A binder for this target, a cupin domain-containing protein from the Terrabacteria group, has to cover a chemically mixed site. Aromatic side chains and a methionine lie among loops rich in acids, while arginines and glutamates share the neighbouring strands, so a charge that complements one residue may be repelled by another. The binder is a nanobody, numbered sequentially along its chain rather than by an antibody scheme. All structures and outcomes here are model predictions, not experimental measurements.

Target sequence: MFHVEFFGESVAAEQLDPDGNVATRILRYEAGADSSPMGVQKHDFWEEVYILEGSFVDLTLDQTFSAGEYACRPPGMPHGPWRTDEGVLTFEVRYRSV

Starting nanobody: QVQLQESGGGLVQAGGSLRLSCAASGRTFSIQMIGWFRQAPGKEREFVAAVGWGDGSTYNADSVKGRFTISRDNAKNTVSLQMNSLKPEDTAVYYCAASNTDYLIPLAVDYWGQGTQVTVSS

The predicted pose of the binder on its target:
Amino acid sequence: MFHVEFFGESVAAEQLDPDGNVATRILRYEAGADSSPMGVQKHDFWEEVYILEGSFVDLTLDQTFSAGEYACRPPGMPHGPWRTDEGVLTFEVRYRSV
Amino acid sequence: QVQLQESGGGLVQAGGSLRLSCAASGRTFSIQMIGWFRQAPGKEREFVAAVGWGDGSTYNADSVKGRFTISRDNAKNTVSLQMNSLKPEDTAVYYCAASNTDYLIPLAVDYWGQGTQVTVSS
């Protein structure tokens, strides 16, 4: 059971699993968003990202990802930081094995 | 509809410690990241530390690594920042901030607190 909401510059998804193991979200990041101050991220869940619009640059890989591209990150995989010069809209799913 | 209220600021001598607290209230189920920014006089607001609301992962700015520790208490909807080995350059207004996204960055912050002053004297 999934719940998706749209809010202007960011989109929040309601947690559908009481243990927080699953989320599906559509997220919008404005032009100029830059995650560098947070550094490299890791998380303990699977994460799938499909880019709906725009692009972002992964600053570790020095690689741009654009609309139509897809990434799947296993638990513990380091990623980012990233920057978006034009803005980016993503469809994202995260989940943990139980 | 999330309110963030900071506490714990004050005056401390260099080398000292302070513990900041932030209480979140309202529709807190939407929060994914919560943490702290700071703004010194004449400077832009800068990221300090963040913790994932669900997974507890923590992130610290390089300038505070090893000195500041962020933690959360989900039962009380609070997040705390333990600040050790304080330096005069840590003097700033500290703001609690929360995001509905996985990133606590200025353009993605959804909720800001009112700020609490931390002053570190030499």
């Amino acid at each position: 059971m999934f719940h998706v909401e749209f809010f202007g510059e960011s989109v929040a998804a309601e947690q559908l699993d009481p243990d927080g193991n699953v989320a599906t979200r559509i997220l919008r990041y404005e032009a100029g968003a830059d995650s560098s101050p947070m550094g490299v991220q890791k998380h303990d869940f699977w994460e799938e990202v499909y880019i709906l619009e725009g692009s972002f640059v992964d600053l570790t890989l020095d690689q741009t990802f654009s609309a139509g591209e897809y990434a799947c990150r296993p638990p513990g995989m380091p990623h980012g930081p990233w920057r978006t010069d034009e803005g980016v809209l993503t469809f994202e799913v995260r989940y943990r094995s139980v | 509809q999330v309110q963030l209220q900071e506490s714990g600021g004050g005056l401390v001598q260099a080398g000292g410690s302070l513990r900041l607290s932030c209480a979140a209230s309202g529709r807190t189920f939407s929060i994914q990241m919560i943490g702290w920014f700071r703004q010194a006089p004449g400077k832009e607001r800068e990221f300090v530390a963040a913790v994932g609301w669900g997974d507890g992962s923590t992130y610290n700015a390089d300038s505070v690594k090893g000195r500041f520790t962020i933690s959360r208490d989900n039962a009380k909807n609070t997040v705390s920042l333990q600040m050790n080995s304080l330096k005069p350059e840590d003097t700033a207004v500290y703001y609690c901030a929360a995001s509905n996204t996985d990133y606590l960055i200025p353009l993605a912050v959804d909720y800001w607190g009112q700020g609490t002053q931390v002053t570190v004297s030499s």

At the outset, the binder's CDR3 places Asp102 between target Arg25 and Arg94, and Tyr103 against target Tyr29, Met38 and Trp82. Its Met33, Phe47 and Tyr59 also rest on that methionine. Substitutions always refer to the binder, and each design is made from the current lead, initially this sequence.

Judged against the start, the p.Ala50Gly + p.Thr101Asn + p.Leu104Ile + p.Ile105Arg design has a far looser predicted hold. Ile105 had nestled against target residues 33 to 35, Met38 and Trp82, and Thr101 against target Tyr29. Arginine may fit that niche poorly, but no reliable pose emerges and the blame cannot be assigned. The lead is unchanged.

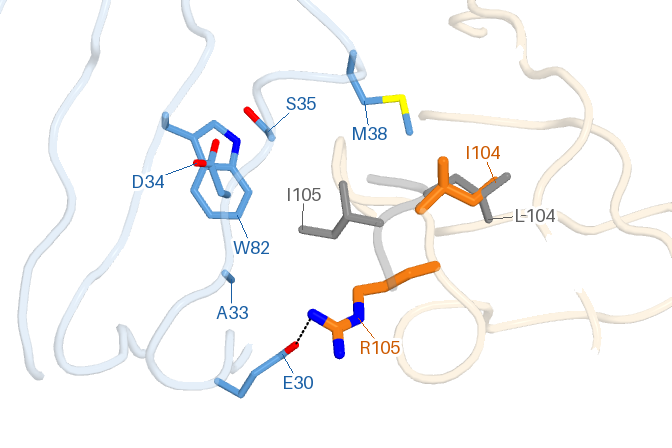
Binder p.Ile105Arg and p.Leu104Ile with target Asp34, Met38 and Trp82, showing old side chains in gray, new ones in orange and target residues in blue. Dashes in these pictures mark polar contacts in a single prediction; the text goes by what most predictions agree on, which may be fewer bonds.

With p.Tyr59Asp + p.Asn100Leu + p.Tyr103Val + p.Leu104Ile, predicted affinity falls steeply, and the design is dropped. Both tyrosines had lain against target Met38 and Gln41 while also making hydrogen bonds. Neither aspartate nor valine offers a comparable surface, a plausible cause, although the new pose is too uncertain to inspect.

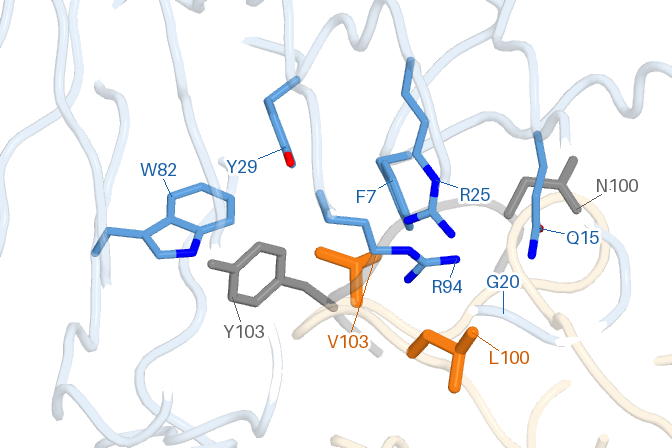
Binder p.Tyr103Val and p.Asn100Leu with target Arg25, Tyr29 and Trp82.

The p.Ser30Arg + p.Ile34Met + p.Gly54Ser + p.Ala108Gln form is predicted to grip more tightly and becomes the current lead. Gln108 reaches target Tyr29, where alanine made no lasting contact, and Ser54 grazes the surface around target Arg94 and Arg96. Binder positions 30 and 34 stay uninvolved. The glutamine's reach is an attractive explanation, but it is not tested separately.

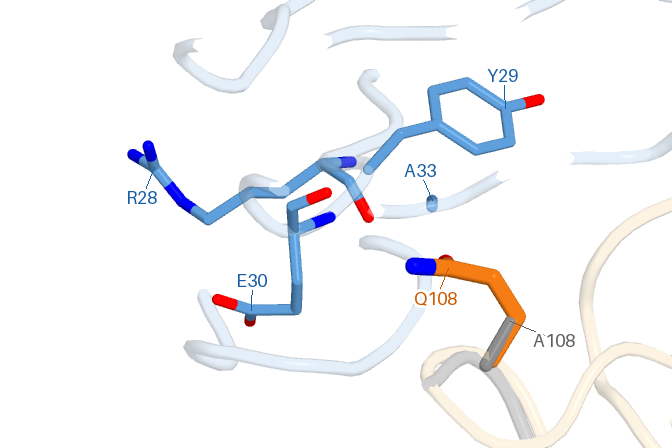
Binder p.Ala108Gln with target Arg28, Tyr29 and Glu30.

Incorporating p.Leu107Ser is expected to boost affinity, and it is carried forward. Leucine lay across target Glu30, Gly32 and Ala33, whereas serine touches only Glu30. The contacts alone do not explain a gain; perhaps a small, neutral, polar group sits more comfortably beside this acidic loop.

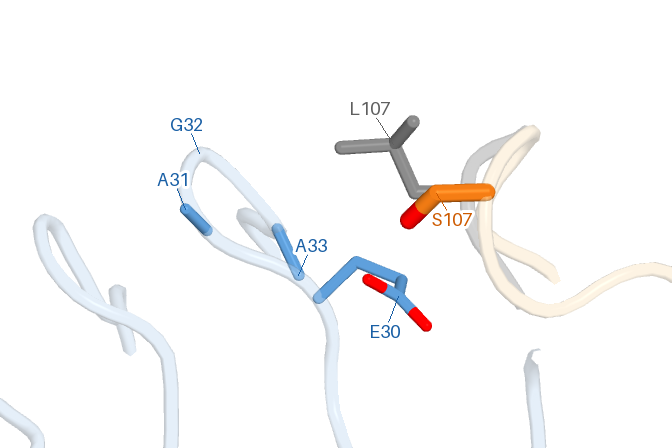
Binder p.Leu107Ser with target Glu30, Gly32 and Ala33.

The p.Tyr59Phe + p.Leu104Arg pair is predicted to bind far less tightly than the current lead, which stays. Phenylalanine preserves the ring that met target Met38 and Gln41 but lacks the hydroxyl, while arginine brings charge to a position that skimmed Met38. Without a dependable pose, either could be responsible.

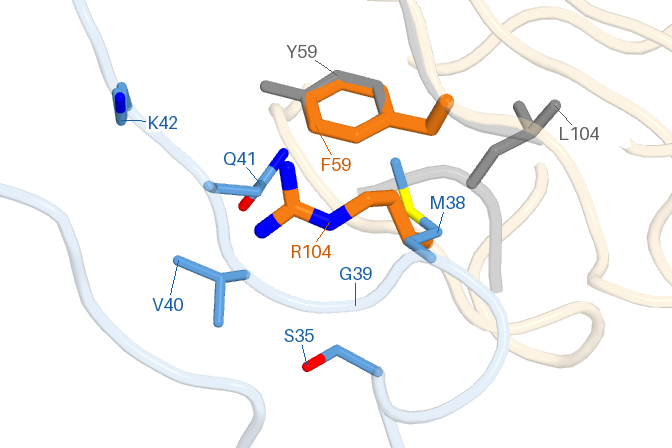
Binder p.Tyr59Phe and p.Leu104Arg, laid onto the earlier design's pose, with target Met38, Gln41 and Lys42.

Owing to p.Tyr59Gly + p.Asp102Glu + p.Ile105Val + p.Asp110Gly, the modelled complex weakens greatly, and the design is discarded. Glutamate keeps the charge that paired with target Arg25 and Arg94 but carries it further out. The other changes remove the ring on target Met38, trim the contact with target Trp82 and delete a hydrogen-bond partner of target Ser10. No convincing pose remains to separate these effects.

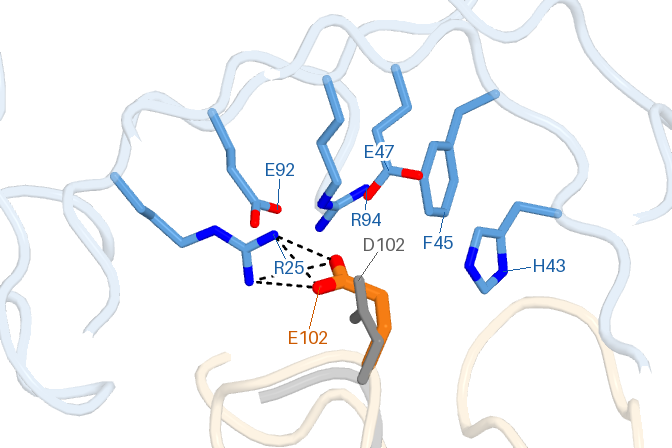
Binder p.Asp102Glu with target Arg25, Glu47, Glu92 and Arg94.

Against the current lead, the p.Pro106Glu + p.Gln108Lys design has a looser computed hold and is set aside. In the lead, Gln108 hydrogen bonds to the target backbone at Arg28 and Glu30; lysine keeps the Arg28 bond but loses the other. An amide can both donate and accept, whereas lysine only donates. Position 106 makes no stable contact either way, though losing proline could loosen the loop.

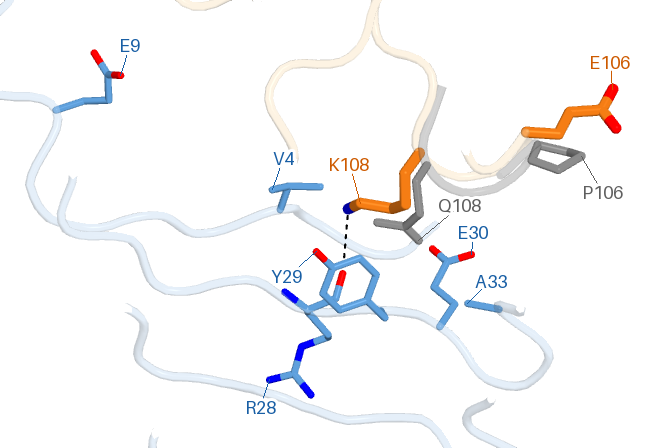
Binder p.Gln108Lys and p.Pro106Glu with target Arg28, Tyr29 and Glu30.

With p.Asp102Ala + p.Tyr103Asn, predicted affinity drops sharply, so the lead stands. Alanine keeps the backbone hydrogen bond to target Gln41 but forfeits the salt bridges to the arginines. Asparagine still bonds to target Trp82 yet abandons Tyr29 and Met38 there. The binder shifts, probably because neighbouring anchors are weakened together.

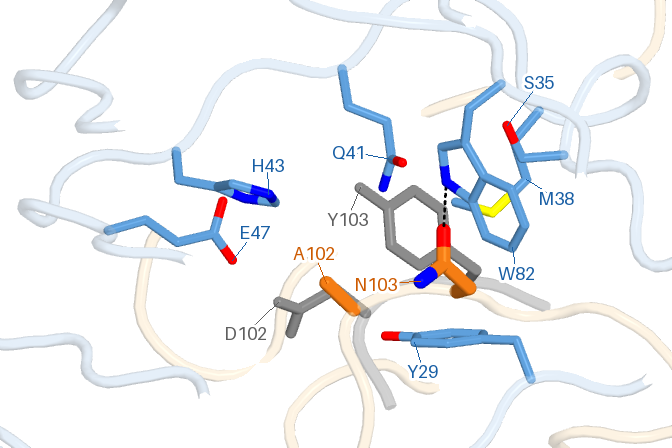
Binder p.Tyr103Asn and p.Asp102Ala with target Tyr29, Gln41 and Trp82.

The p.Arg30Ser + p.Asn100His + p.Ser107Asn + p.Gln108Ala form grips far less tightly in the prediction and is not kept. The binder moves and finds new contacts with target Phe2 and Phe6. These apparently do not make up for the losses, which include the backbone bonds made by Gln108 and the salt bridge from Asp102 to target Arg94.

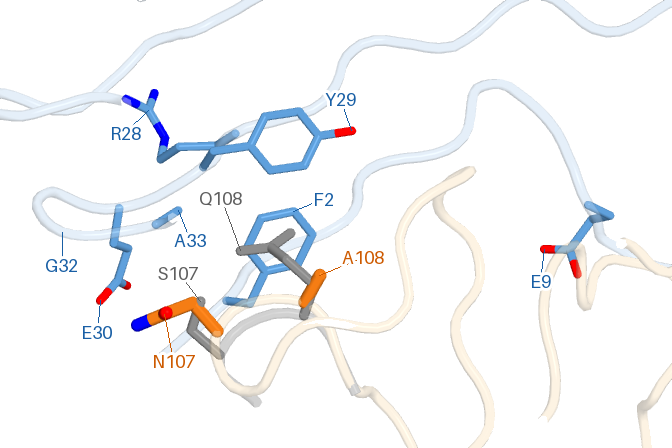
Binder p.Gln108Ala and p.Ser107Asn with target Phe2, Arg28 and Glu30.

Incorporating p.Asn100Tyr + p.Tyr103Glu is predicted to raise affinity, giving a new lead. Tyr100 trades a backbone bond to target Arg25 for packing against target Val4 and Phe6, a natural setting for a ring. Glu103 accepts hydrogen bonds from target Tyr29 and Trp82 and still touches Met38. The pose shifts too, bringing binder Phe29 onto target Ala13 and Glu14, and binder Arg30 onto Phe6. Neither substitution can claim the gain alone.

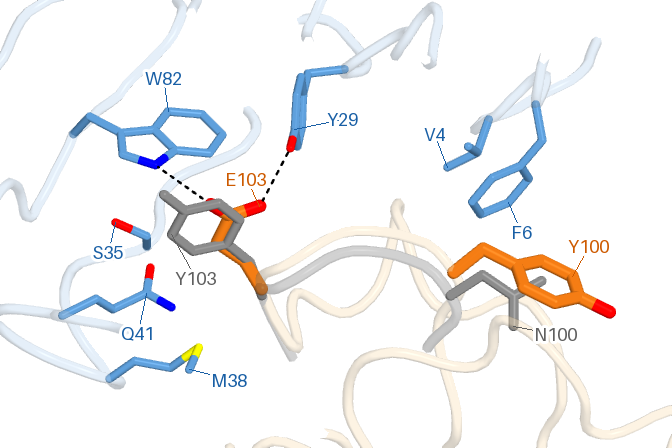
Binder p.Tyr103Glu and p.Asn100Tyr with target Val4, Phe6, Tyr29 and Trp82.

Taken alone, p.Ala50Leu is expected to bind far less tightly than the current lead, and alanine is retained. It only brushes target Met38, which binder Phe47 and Tyr59 already flank. Leucine may overcrowd that space, although the model gives no trustworthy pose to confirm a clash.

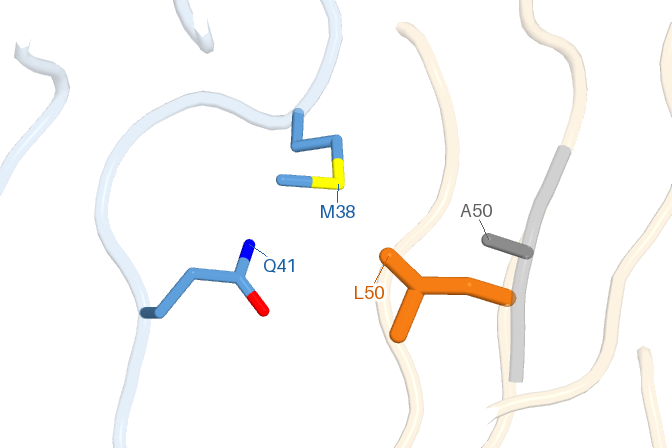
Binder p.Ala50Leu with target Met38 and Gln41.

With p.Tyr59Val + p.Gln108Met, the computed complex weakens markedly, leaving the lead in place. Valine still touches target Met38 but loses Gln41 and the bond to the Lys42 backbone. Methionine still lies on target Tyr29 but makes none of glutamine's hydrogen bonds. Nonpolar contact alone seems insufficient at one or both positions.

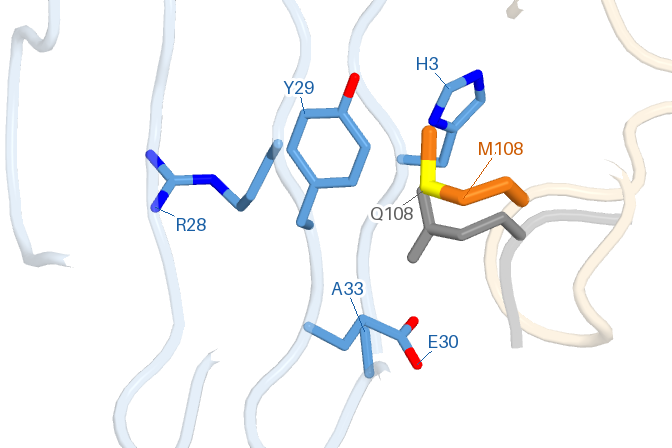
Binder p.Gln108Met with target His3, Arg28, Tyr29 and Glu30.

Compared with the current lead, the p.Asp55Gln design's predicted hold is neither firmer nor looser, and it is not adopted. Glutamine removes a like-charge approach to target Asp44 but also most of the contact with it. Either the effects cancel or the repulsion costs little.

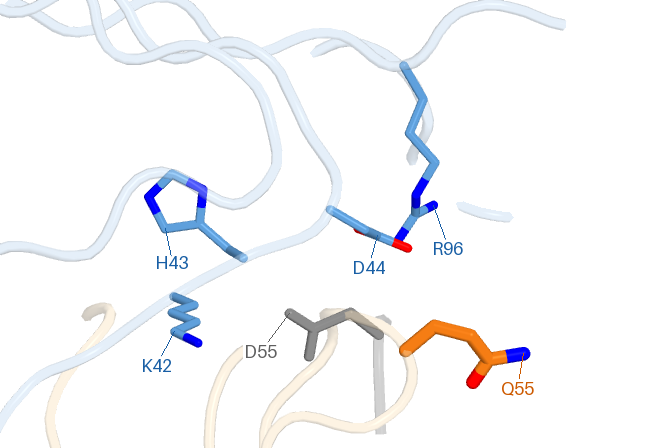
Binder p.Asp55Gln with target Lys42, Asp44 and Arg96.

With p.Ser57Thr, modelled affinity stays about where it was, as does the lead. Both side chains only graze target Lys42, so the extra methyl group apparently finds little to engage.

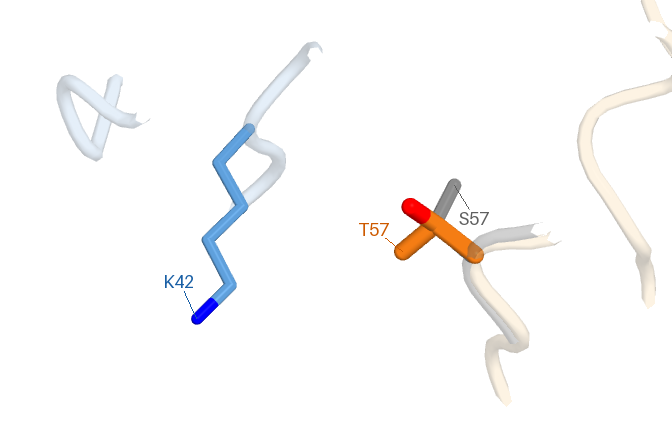
Binder p.Ser57Thr with target Lys42.

The p.Ser107Asp + p.Asp110Ser form is predicted to grip less tightly and is passed over. In the lead, the Ser107 backbone and Asp110 both hydrogen bond to target His3. Neither replacement keeps a stable contact, and Gln108 loses its bonds to target His3 and Glu30. Repulsion between the new aspartate and that glutamate may contribute.

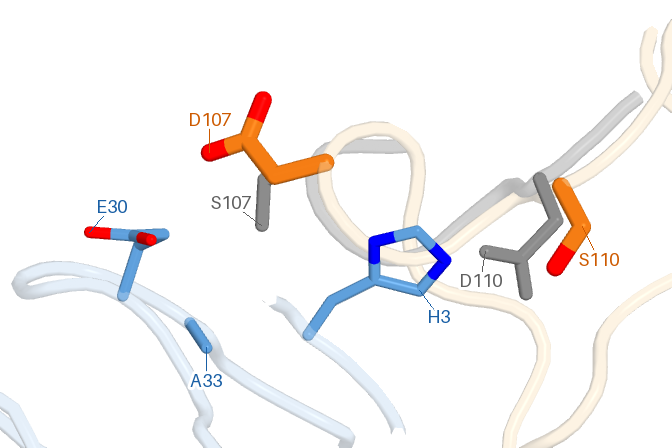
Binder p.Ser107Asp and p.Asp110Ser with target His3, Glu30 and Ala33.

Incorporating p.Arg30Ile + p.Glu103Arg is expected to reduce affinity greatly, so neither is kept. In the lead's pose, Arg30 forms a salt bridge with target Glu9, packs against Phe6 and bonds to the Val22 backbone; isoleucine does none of this. Arg103 touches target Met38 and Trp82 but cannot accept hydrogen bonds as glutamate did. The binder shifts, and Asp102 parts from target Arg25.

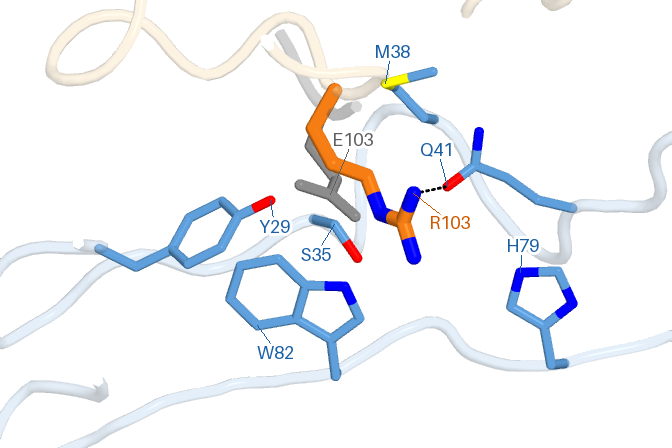
Binder p.Glu103Arg with target Tyr29, Met38, Gln41 and Trp82.

On its own, p.Asp102Asn is predicted to bind less tightly than the current lead, which is retained. The substitution looks attractive, since asparagine hydrogen bonds to target Arg25, Glu47 and Glu92 and ends the repulsion from those glutamates. It gives up the salt bridge to Arg25, however, and that seems to be worth more.

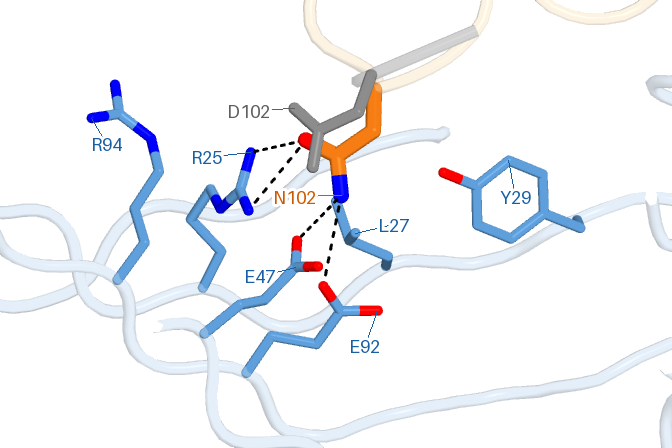
Binder p.Asp102Asn with target Arg25, Glu47 and Glu92.

After p.Gln108His, the modelled complex holds about as well as before, and the lead is unchanged. Histidine lies against target His3, Tyr29 and Glu30 and preserves the bond to the Glu30 backbone. Its broader packing may offset the hydrogen bonds lost to target Arg28 and His3.

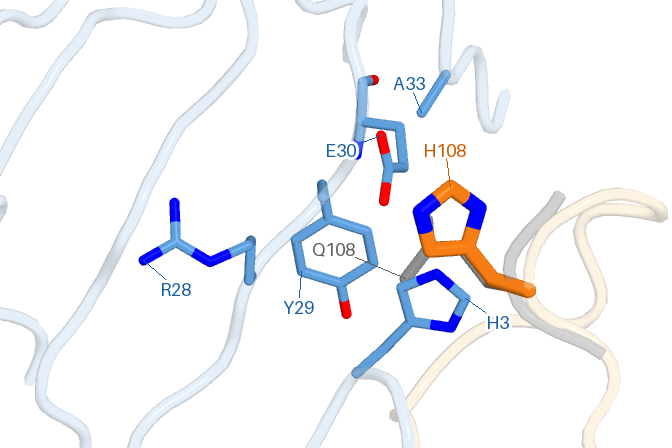
Binder p.Gln108His with target His3, Tyr29 and Glu30.

Judged against the current lead, the p.Asp102Ser design has a looser predicted hold and is left behind. Serine keeps only the backbone bond to target Gln41. As with asparagine, relieving the repulsion does not appear to repay the lost salt bridge to target Arg25.

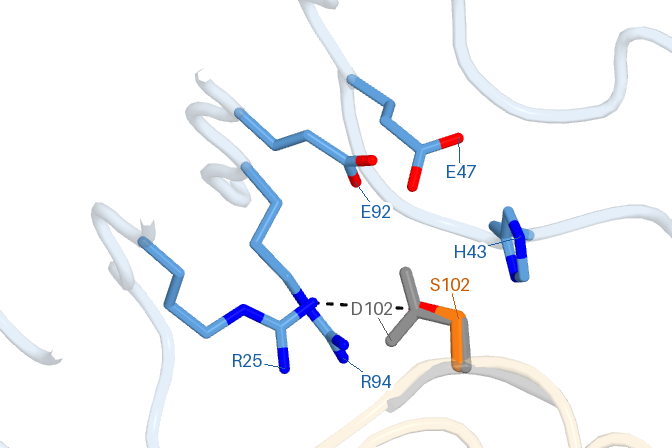
Binder p.Asp102Ser with target Arg25, Glu47 and Glu92.

The best design therefore carries p.Ser30Arg + p.Ile34Met + p.Gly54Ser + p.Asn100Tyr + p.Tyr103Glu + p.Leu107Ser + p.Ala108Gln. It is predicted to bind far better than the start, with a confidently modelled interface.

Final nanobody: QVQLQESGGGLVQAGGSLRLSCAASGRTFRIQMMGWFRQAPGKEREFVAAVGWSDGSTYNADSVKGRFTISRDNAKNTVSLQMNSLKPEDTAVYYCAASYTDELIPSQVDYWGQGTQVTVSS

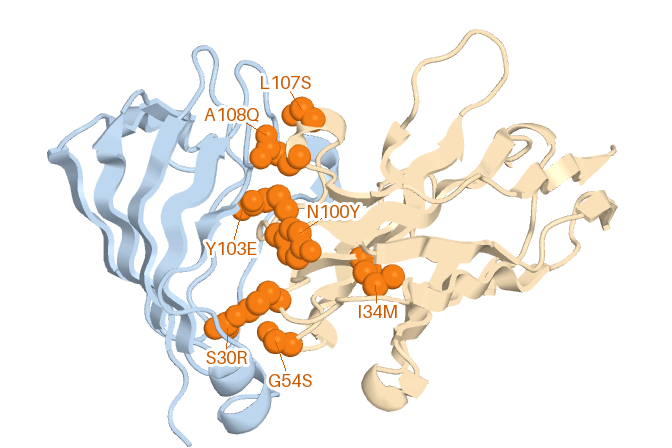
The whole final complex, with the target pale blue, the binder pale orange and side chains that differ from the start as orange spheres.

The predictions favor an interface carried mainly by CDR3. Single substitutions support aspartate at binder position 102 facing target Arg25, despite the nearby acids, and serine over leucine at 107. Position 108 suits glutamine or histidine, which can lie on target Tyr29 while bonding to the Glu30 backbone. Tyr100 on target Val4 and Phe6 is favored together with Glu103 at target Tyr29 and Trp82. On evidence from combined changes only, the models also favor keeping Arg30 near target Glu9, Tyr59 across Met38 and Gln41, Ile105 against Trp82 and Asp110 at His3, while binder positions 55 and 57 allow some latitude. They argue against bulk at position 50, neutralizing position 102, and giving up well-placed hydrogen bonds for nonpolar contact alone at positions 59 and 108.